Engineer: The target is a DUF2508 family protein from Lacticaseibacillus saniviri: MFGRTKHQLKTQADQQLLEDIEEARLQIRLKRDLMTQMTDTDEQLKMSLLIQQGIFNFLYHQARVRQVSPKQVAAITAQRMNRDY

The starting antibody Fv, with its heavy chain (HC) and light chain (LC) each numbered sequentially, is: VH: DVQLQESGPSLVKPSQTLSLTCSVTGDSSDFFRLSWIRKFPGNRLEYMGYVNRFGITNYNPSLKSRISITRDTSKNQYYLDLNSVTTEDTATYYCANNYAFYWGQGTLVTVSA VL: DIVLTQSPATLSVTPGNSVSLSCRASQSVEFLLHWYQQKSHESPRLLIKAMLILESGIPSRFSGSGSGTDFTLSINSVETEDFGMYFCQQSESYPLTFGGGTKLEIK

Computed backbone of the complex, before any changes:
């Protein structure tokens, strides 16, 4: 009984991790787009972008270490840089 | 491109369950959340919630006890169930992707005795 | 929930003139404020995402500005095709929320 409960919790955590990775990618794309449109250097936006990139890298590393759906992780990192939101 | 199409009954009686389908066609590879949004008479918009491609849901607390958003992995279809409807639930219902950037055409649902 | 307050509720304009529509948030949404146009019997159409990014296919007479809690949609030299409802929407936190809308009508 506890083993099944632990399995369900790990599955939900893995799926939440994948969701968080997708959110981070969306934020990075929006912030990069915003930076190309601004005429002045915005240090708060630059810092926010760097933070979001760090979050993505950390979550991606966690997904690999935890062996979270290797096929879906690979699909997330595939060249979809201009993906629609 | 992705295309979203809502379908379901246009008339539902009070106390029944409102059930709608969102059919997703085209390139859905970027599509990680399906949201439901409704527009009341008088132009007020309400975000109802989402389901992601793994089945994880996030519901507006105002609807939490009545709402269920699900998907059929074999049909690329998403479903909205809203229980115990009243005339206050009369609205145009839309499905949308991610941050609600792209919307379906909408379907008007009237709740009336 | 983050409340978005749009003003004015209705804005009458003669084609050729410029207008500004306001959206104010009850707390900071940073830059995650989006603008939509909705005409009668149509679904919302994205105009501006993330405060100032013009969506592909939207005329350059549309622009956005603002920050944090105060945002503006500007339409330079309004055309007759521009009338309809305009909504702001935030995606900083869930649930996503929308403003009450501004109706743009031809004077």
């Amino acid at each position: 009984m506890f083993g099944r409960t632990k399995h369900q919790l790990k599955t939900q955590a893995d799926q939440q991790l994948l969701e968080d990775i997708e959110e981070a990618r969306l934020q990075i794309r929006l912030k990069r787009d915003l930076m190309t449109q601004m005429t002045d250097t915005d240090e708060q936006l630059k810092m926010s972008l760097l933070i979001q990139q760090g979050i993505f890298n950390f979550l991606y590393h966690q997904a690999r270490v935890r062996q979270v759906s290797p096929k879906q992780v690979a699909a997330i990192t595939a060249q979809r840089m201009n993906r629609d939101y | 491109d992705v295309q979203l199409q809502e379908s379901g009954p246009s008339l539902v009686k009070p106390s029944q369950t409102l059930s709608l389908t969102c059919s997703v066609t085209g390139d859905s590879s970027d599509f990680f959340r399906l949201s439901w949004i409704r527009k009341f008479p008088g132009n007020r918009l309400e975000y109802m919630g989402y389901v992601n491609r793994f089945g994880i849901t996030n519901y507006n607390p105002s609807l939490k006890s009545r709402i269920s958003i699900t998907r059929d992995t074999s049909k690329n279809q998403y479903y909205l169930d809203l229980n115990s409807v009243t005339t206050e639930d009369t609205a145009t219902y839309y499905c949308a992707n991610n941050y609600a950037f792209y919307w379906g055409q909408g379907t008007l649902v009237t709740v009336s005795a | 929930d983050i409340v978005l307050t749009q003003s004015p509720a209705t804005l009458s304009v003669t084609p050729g003139n410029s207008v500004s529509l306001s959206c104010r948030a009850s707390q900071s949404v940073e830059f995650l404020l989006h603008w939509y146009q909705q005409k009668s019997h149509e679904s919302p159409r994205l105009l501006i995402k993330a405060m100032l990014i013009l969506e592909s296919g939207i005329p350059s007479r549309f622009s956005g500005s603002g920050s944090g809690t105060d945002f503006t949609l500007s339409i330079n030299s309004v055309e007759t095709e521009d009338f309809g409802m305009y909504f702001c929407q935030q995606s900083e936190s869930y649930p996503l929320t929308f403003g009450g809308g501004t109706k743009l009508e031809i004077k």

Analyst: All structures and binding outcomes here are computed from models, not measured.

Engineer: What does HC F54->Y do?

Analyst: Predicted affinity increases. In CDR-H2, the phenylalanine rests against target Q15, L18 and Q72. Tyrosine keeps those contacts, reaches E19 and hydrogen-bonds to E22, while its backbone bonds to Q15. A hydroxyl probably suits this acidic stretch of helix. This mutant becomes the baseline.

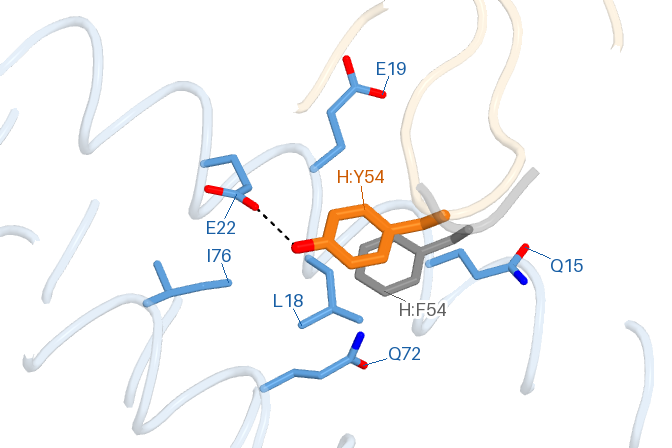
HC F54->Y near target Q15, L18, E19, E22 and Q72, with the old side chain gray, the new orange and target residues blue. Dashes in these pictures mark polar contacts in a single prediction; the text follows the consensus of the predictions, so the two can differ.

Engineer: And HC R33->Y + HC Y50->V + LC L32->F + LC L52->V?

Analyst: It scores far below the baseline, and the model cannot place it reliably. The edits remove HC R33's salt bridges to target E19 and E23 and HC Y50's hydrogen bond to E19. That may matter, but no edit is isolated.

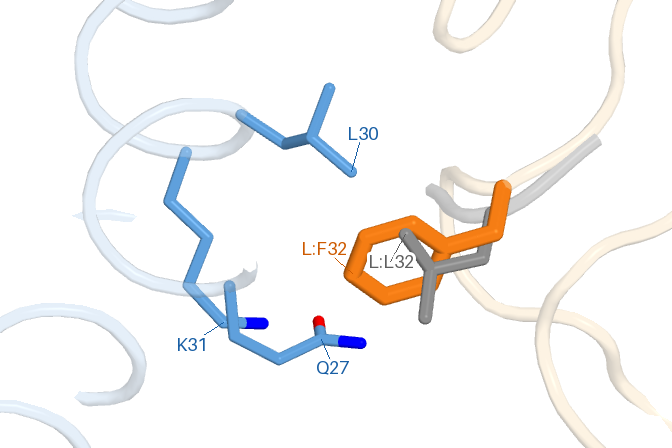
LC L32->F near target Q27, L30 and K31.

Engineer: What about LC L52->K?

Analyst: Predicted affinity is essentially unchanged, so the baseline stays. This CDR-L2 leucine touches target L34 and Q37. Lysine retains only L34, perhaps through the hydrocarbon part of its side chain.

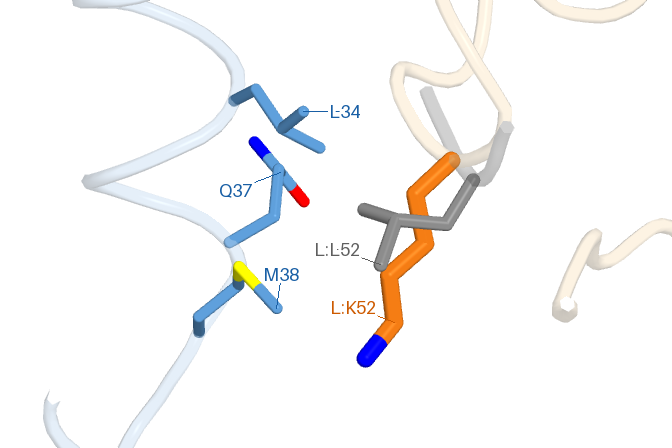
LC L52->K near target L34, Q37 and M38.

Engineer: How does HC Y99->F fare?

Analyst: By the model, it is far less likely to bind. The CDR-H3 tyrosine hydrogen-bonds to target E23 and lies against E23, L26 and L30. Phenylalanine loses the bond and both leucines, suggesting that the hydroxyl helps seat the ring.

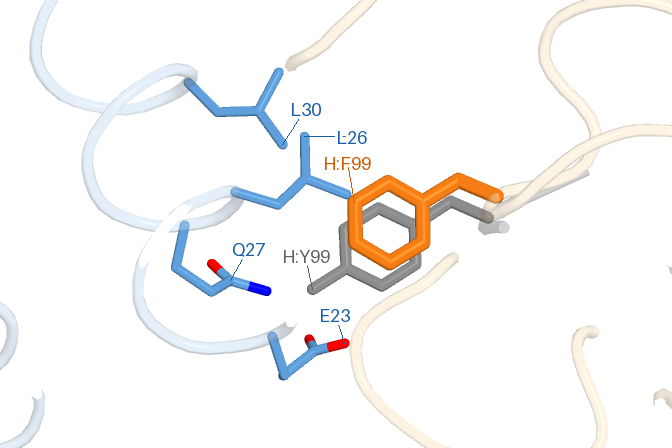
HC Y99->F near target E23, L26, Q27 and L30.

Engineer: And HC R53->V?

Analyst: It scores level with the baseline and is not kept. The CDR-H2 arginine forms a salt bridge with target E22, whereas valine makes no lasting contact. That bridge appears dispensable.

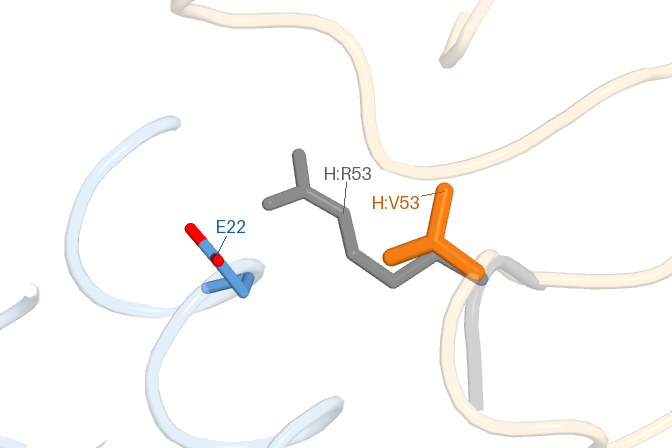
HC R53->V near target E22.

Engineer: What happens with HC F32->H?

Analyst: Predicted affinity decreases. In CDR-H1, phenylalanine covers target E22 and L26. Histidine keeps only E22, and HC Y54 loses touch with E19, although LC L32 gains target L30. The smaller, more polar ring is probably a poorer partner for L26.

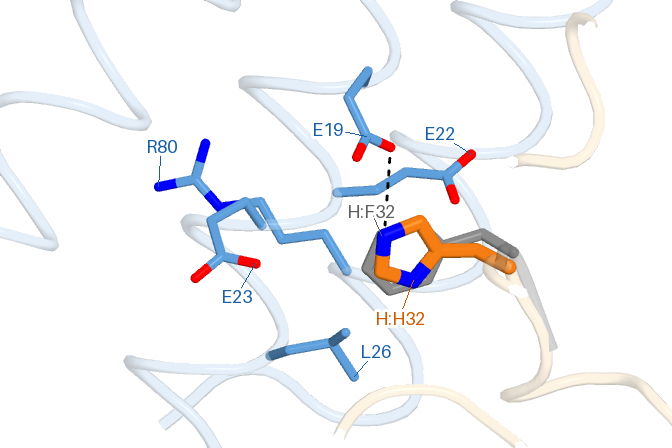
HC F32->H near target E19, E22, E23, L26 and R80.

Engineer: Next, HC F32->I + HC Y54->D + LC E30->D + LC L52->F?

Analyst: The mutant falls far below the baseline, with no dependable bound arrangement. It removes the HC rings that meet target E22 and would put an aspartate near acidic E19 and E22. Repulsion is plausible, but the edits cannot be separated.

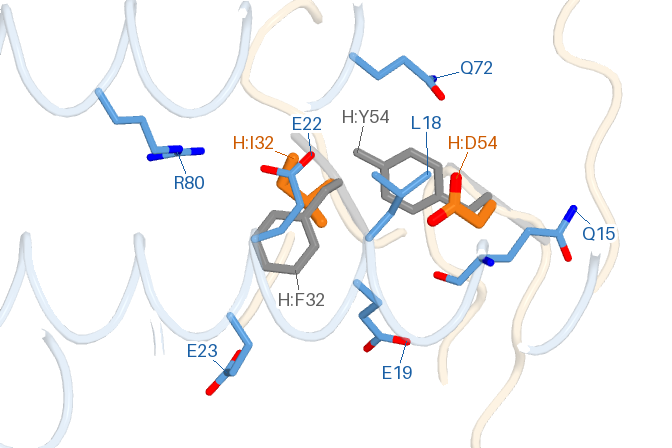
HC Y54->D and HC F32->I overlaid on the earlier pose, near target Q15, L18, E19, E22 and E23.

Engineer: What does LC L32->Y give?

Analyst: A large decrease in predicted affinity. The CDR-L1 leucine only grazes target Q27 and L30. With tyrosine, the antibody docks differently, the ring meeting target T77, R80 and M81 and hydrogen-bonding to R80. The original arrangement may lack room for it.

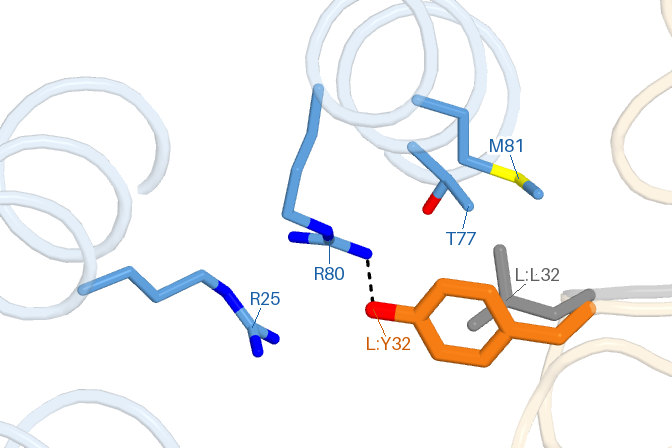
LC L32->Y near target T77, R80 and M81, with the old binder overlaid on the new pose.

Engineer: And LC E30->D alone?

Analyst: The model makes this one more likely to bind. The CDR-L1 glutamate merely brushes target K31 and S48. Aspartate forms a salt bridge with K31 and a hydrogen bond with S48, so the shorter side chain seems to position its charge better. Neighboring LC F31 also gains target Q44. This is now the baseline.

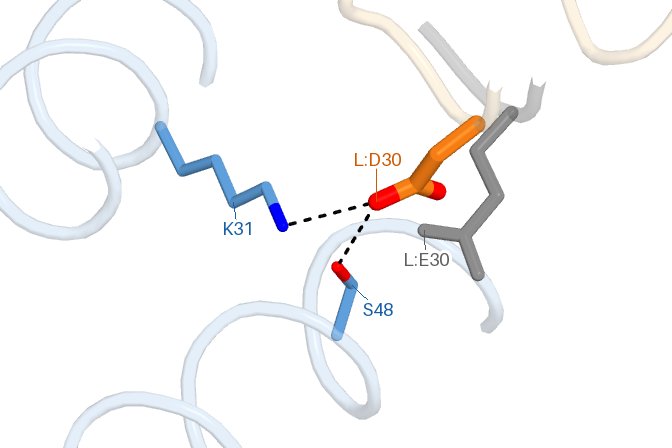
LC E30->D near target K31 and S48.

Engineer: How about HC F32->L + HC R33->L + HC N98->G + LC A50->F?

Analyst: It is predicted to be much less likely to bind, and its placement is uncertain. It gives up HC F32's ring against target L26 and HC R33's salt bridges, alters HC N98, which bonded to the backbone of target D84 and Y85, and adds bulk near target L30 and L34. Any of these could contribute.

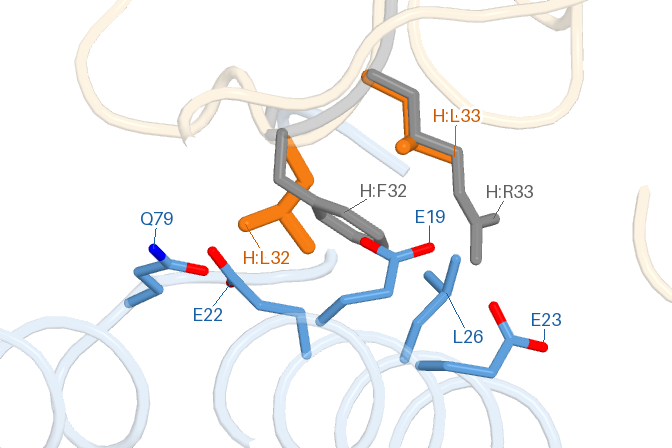
HC F32->L and HC R33->L overlaid on the earlier pose, near target E19, E22, E23 and L26.

Engineer: What does LC L52->K do on this baseline?

Analyst: Again, predicted affinity holds steady, and the edit is not kept. Leucine here touches target L34, Q37 and M38, and lysine only L34. New contacts elsewhere, including a salt bridge from HC D27 to target R83, may compensate.

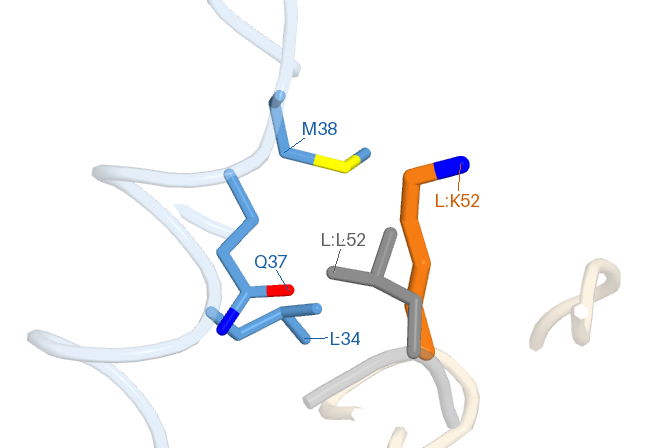
LC L52->K near target L34, Q37 and M38.

Engineer: And HC Y54->G?

Analyst: That scores below the baseline. Tyrosine spans target Q15, L18, E19, E22 and Q72, while glycine hardly reaches Q15. Nearby HC residues gain contacts with target E19 and E23, but apparently cannot replace the ring and its hydrogen bond to E22.

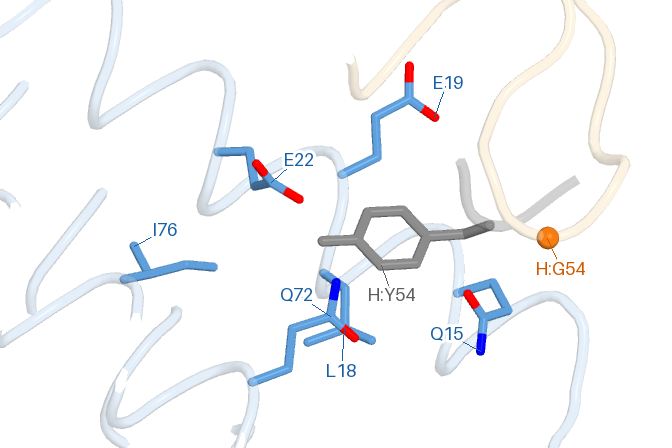
HC Y54->G near target Q15, L18, E19, E22 and Q72.

Engineer: What about HC N52->S + HC I56->V + LC F31->Y + LC L52->K?

Analyst: Predicted affinity increases, and the whole set enters the baseline. In CDR-H2, serine preserves the hydrogen bond to target E19, and valine adds E19 to its contacts with Q15 and Q16. LC Y31 keeps target L34, Q44 and L45 while adding hydrogen bonds to D42 and the L45 backbone. LC K52 holds L34 and M38 but loses Q37. The new bonds are a plausible cause, though the credit belongs to the combination.

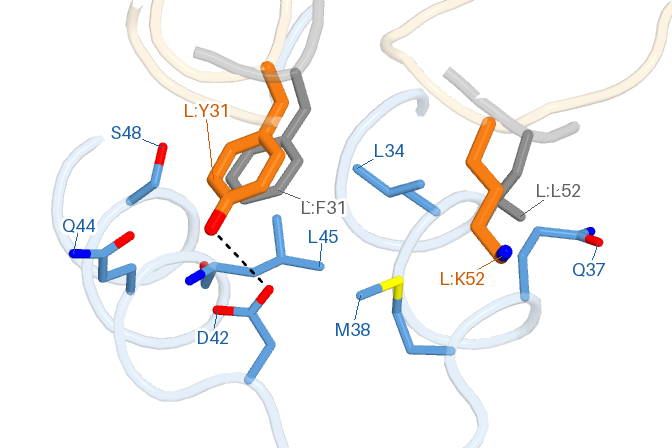
LC F31->Y and LC L52->K near target L34, M38, D42, Q44 and L45.

Engineer: Then HC Y54->V + HC V56->L + LC D30->E + LC A50->F?

Analyst: Predicted affinity drops sharply. The antibody shifts, and HC V54 retains only target L18 and E19, without the tyrosine's hydrogen bonds. LC E30 loses target K31 and S48. HC L56 keeps the same partners, and LC F50 settles against target L30 and L34. The lost polar contacts may outweigh that added packing.

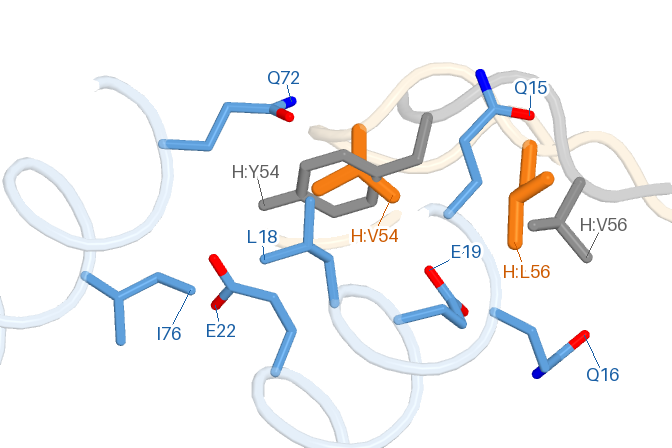
HC Y54->V and HC V56->L near target Q15, Q16, L18, E19 and E22.

Engineer: What comes of HC R33->H?

Analyst: The mutant is less likely to bind, by the model. This CDR-H1 arginine bridges target E19 and E23. Histidine, shorter and mostly uncharged, touches target L26 instead. The antibody shifts, and HC Y50 loses its bond to E19, suggesting that arginine anchors it on the acidic patch.

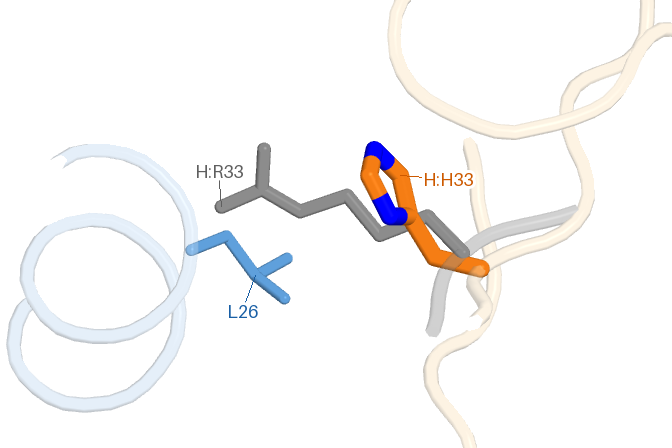
HC R33->H near target L26, with the old binder overlaid on the new pose.

Engineer: And LC Y31->P?

Analyst: It comes in below the baseline. Proline touches target K31 and L34 but gives up Q44, L45 and the tyrosine's hydrogen bonds. LC D30 also loses its bonds to target K31 and S48, so proline may both shorten the reach and reshape CDR-L1.

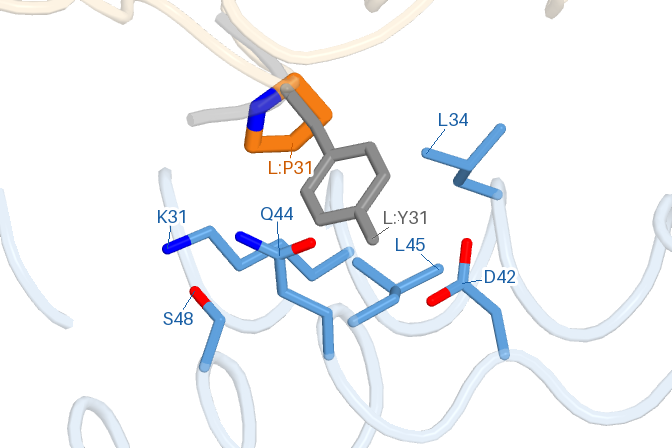
LC Y31->P near target K31, L34, D42, Q44, L45 and S48.

Engineer: How does HC V56->I + HC Y99->P + LC Y31->F + LC M51->A do?

Analyst: Predicted affinity decreases. HC I56 keeps the same partners, but HC P99 trades target E23, L26 and L30 for Y85. LC F31 loses the hydrogen bonds and target Q44, and LC A51 no longer reaches target L34 or M38. These losses cannot be weighed separately, and the contacts don't explain why the drop is milder than with HC Y99->F alone.

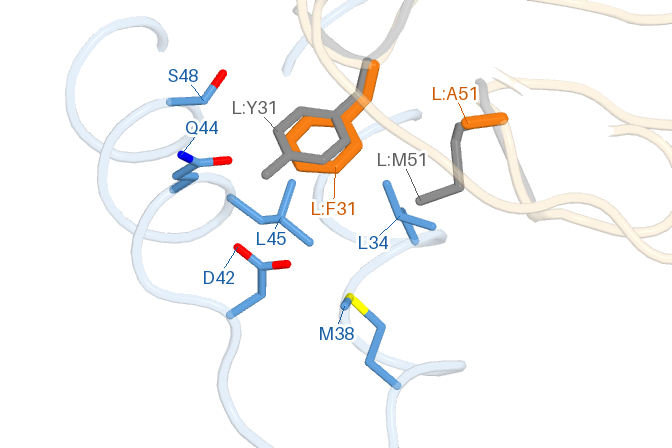
LC Y31->F and LC M51->A near target L34, M38, D42, Q44 and L45.

Engineer: Which design is best overall?

Analyst: The one carrying HC N52->S + HC F54->Y + HC I56->V + LC E30->D + LC F31->Y + LC L52->K. It scores far above the start, with a confidently modeled interface.

Its sequence is: VH: DVQLQESGPSLVKPSQTLSLTCSVTGDSSDFFRLSWIRKFPGNRLEYMGYVSRYGVTNYNPSLKSRISITRDTSKNQYYLDLNSVTTEDTATYYCANNYAFYWGQGTLVTVSA VL: DIVLTQSPATLSVTPGNSVSLSCRASQSVDYLLHWYQQKSHESPRLLIKAMKILESGIPSRFSGSGSGTDFTLSINSVETEDFGMYFCQQSESYPLTFGGGTKLEIK

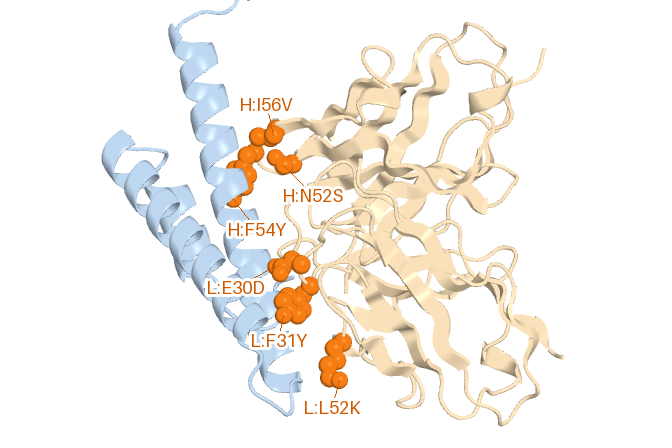
The whole final complex, with the target pale blue, the binder pale orange and side chains that differ from the start as orange spheres.

Engineer: What does this target want from a binder?

Analyst: The predictions favor positive charge and hydroxyls against its acidic helix face: HC R33 for target E19 and E23, HC Y54 for E22, and HC Y99 for E23. They also favor hydrophobic cover on target L26 and L30, supplied by HC F32 and HC Y99.

On the LC, they favor a short acid at position 30 for target K31 and S48, and an aromatic ring at 31 for target L34 and L45, probably tyrosine to reach D42. LC 52 accepts leucine or lysine, and HC 53 tolerates losing its salt bridge.

They argue against histidine at HC 32 or 33, glycine at HC 54, removing HC Y99's hydroxyl, proline at LC 31 and a bulky tyrosine at LC 32.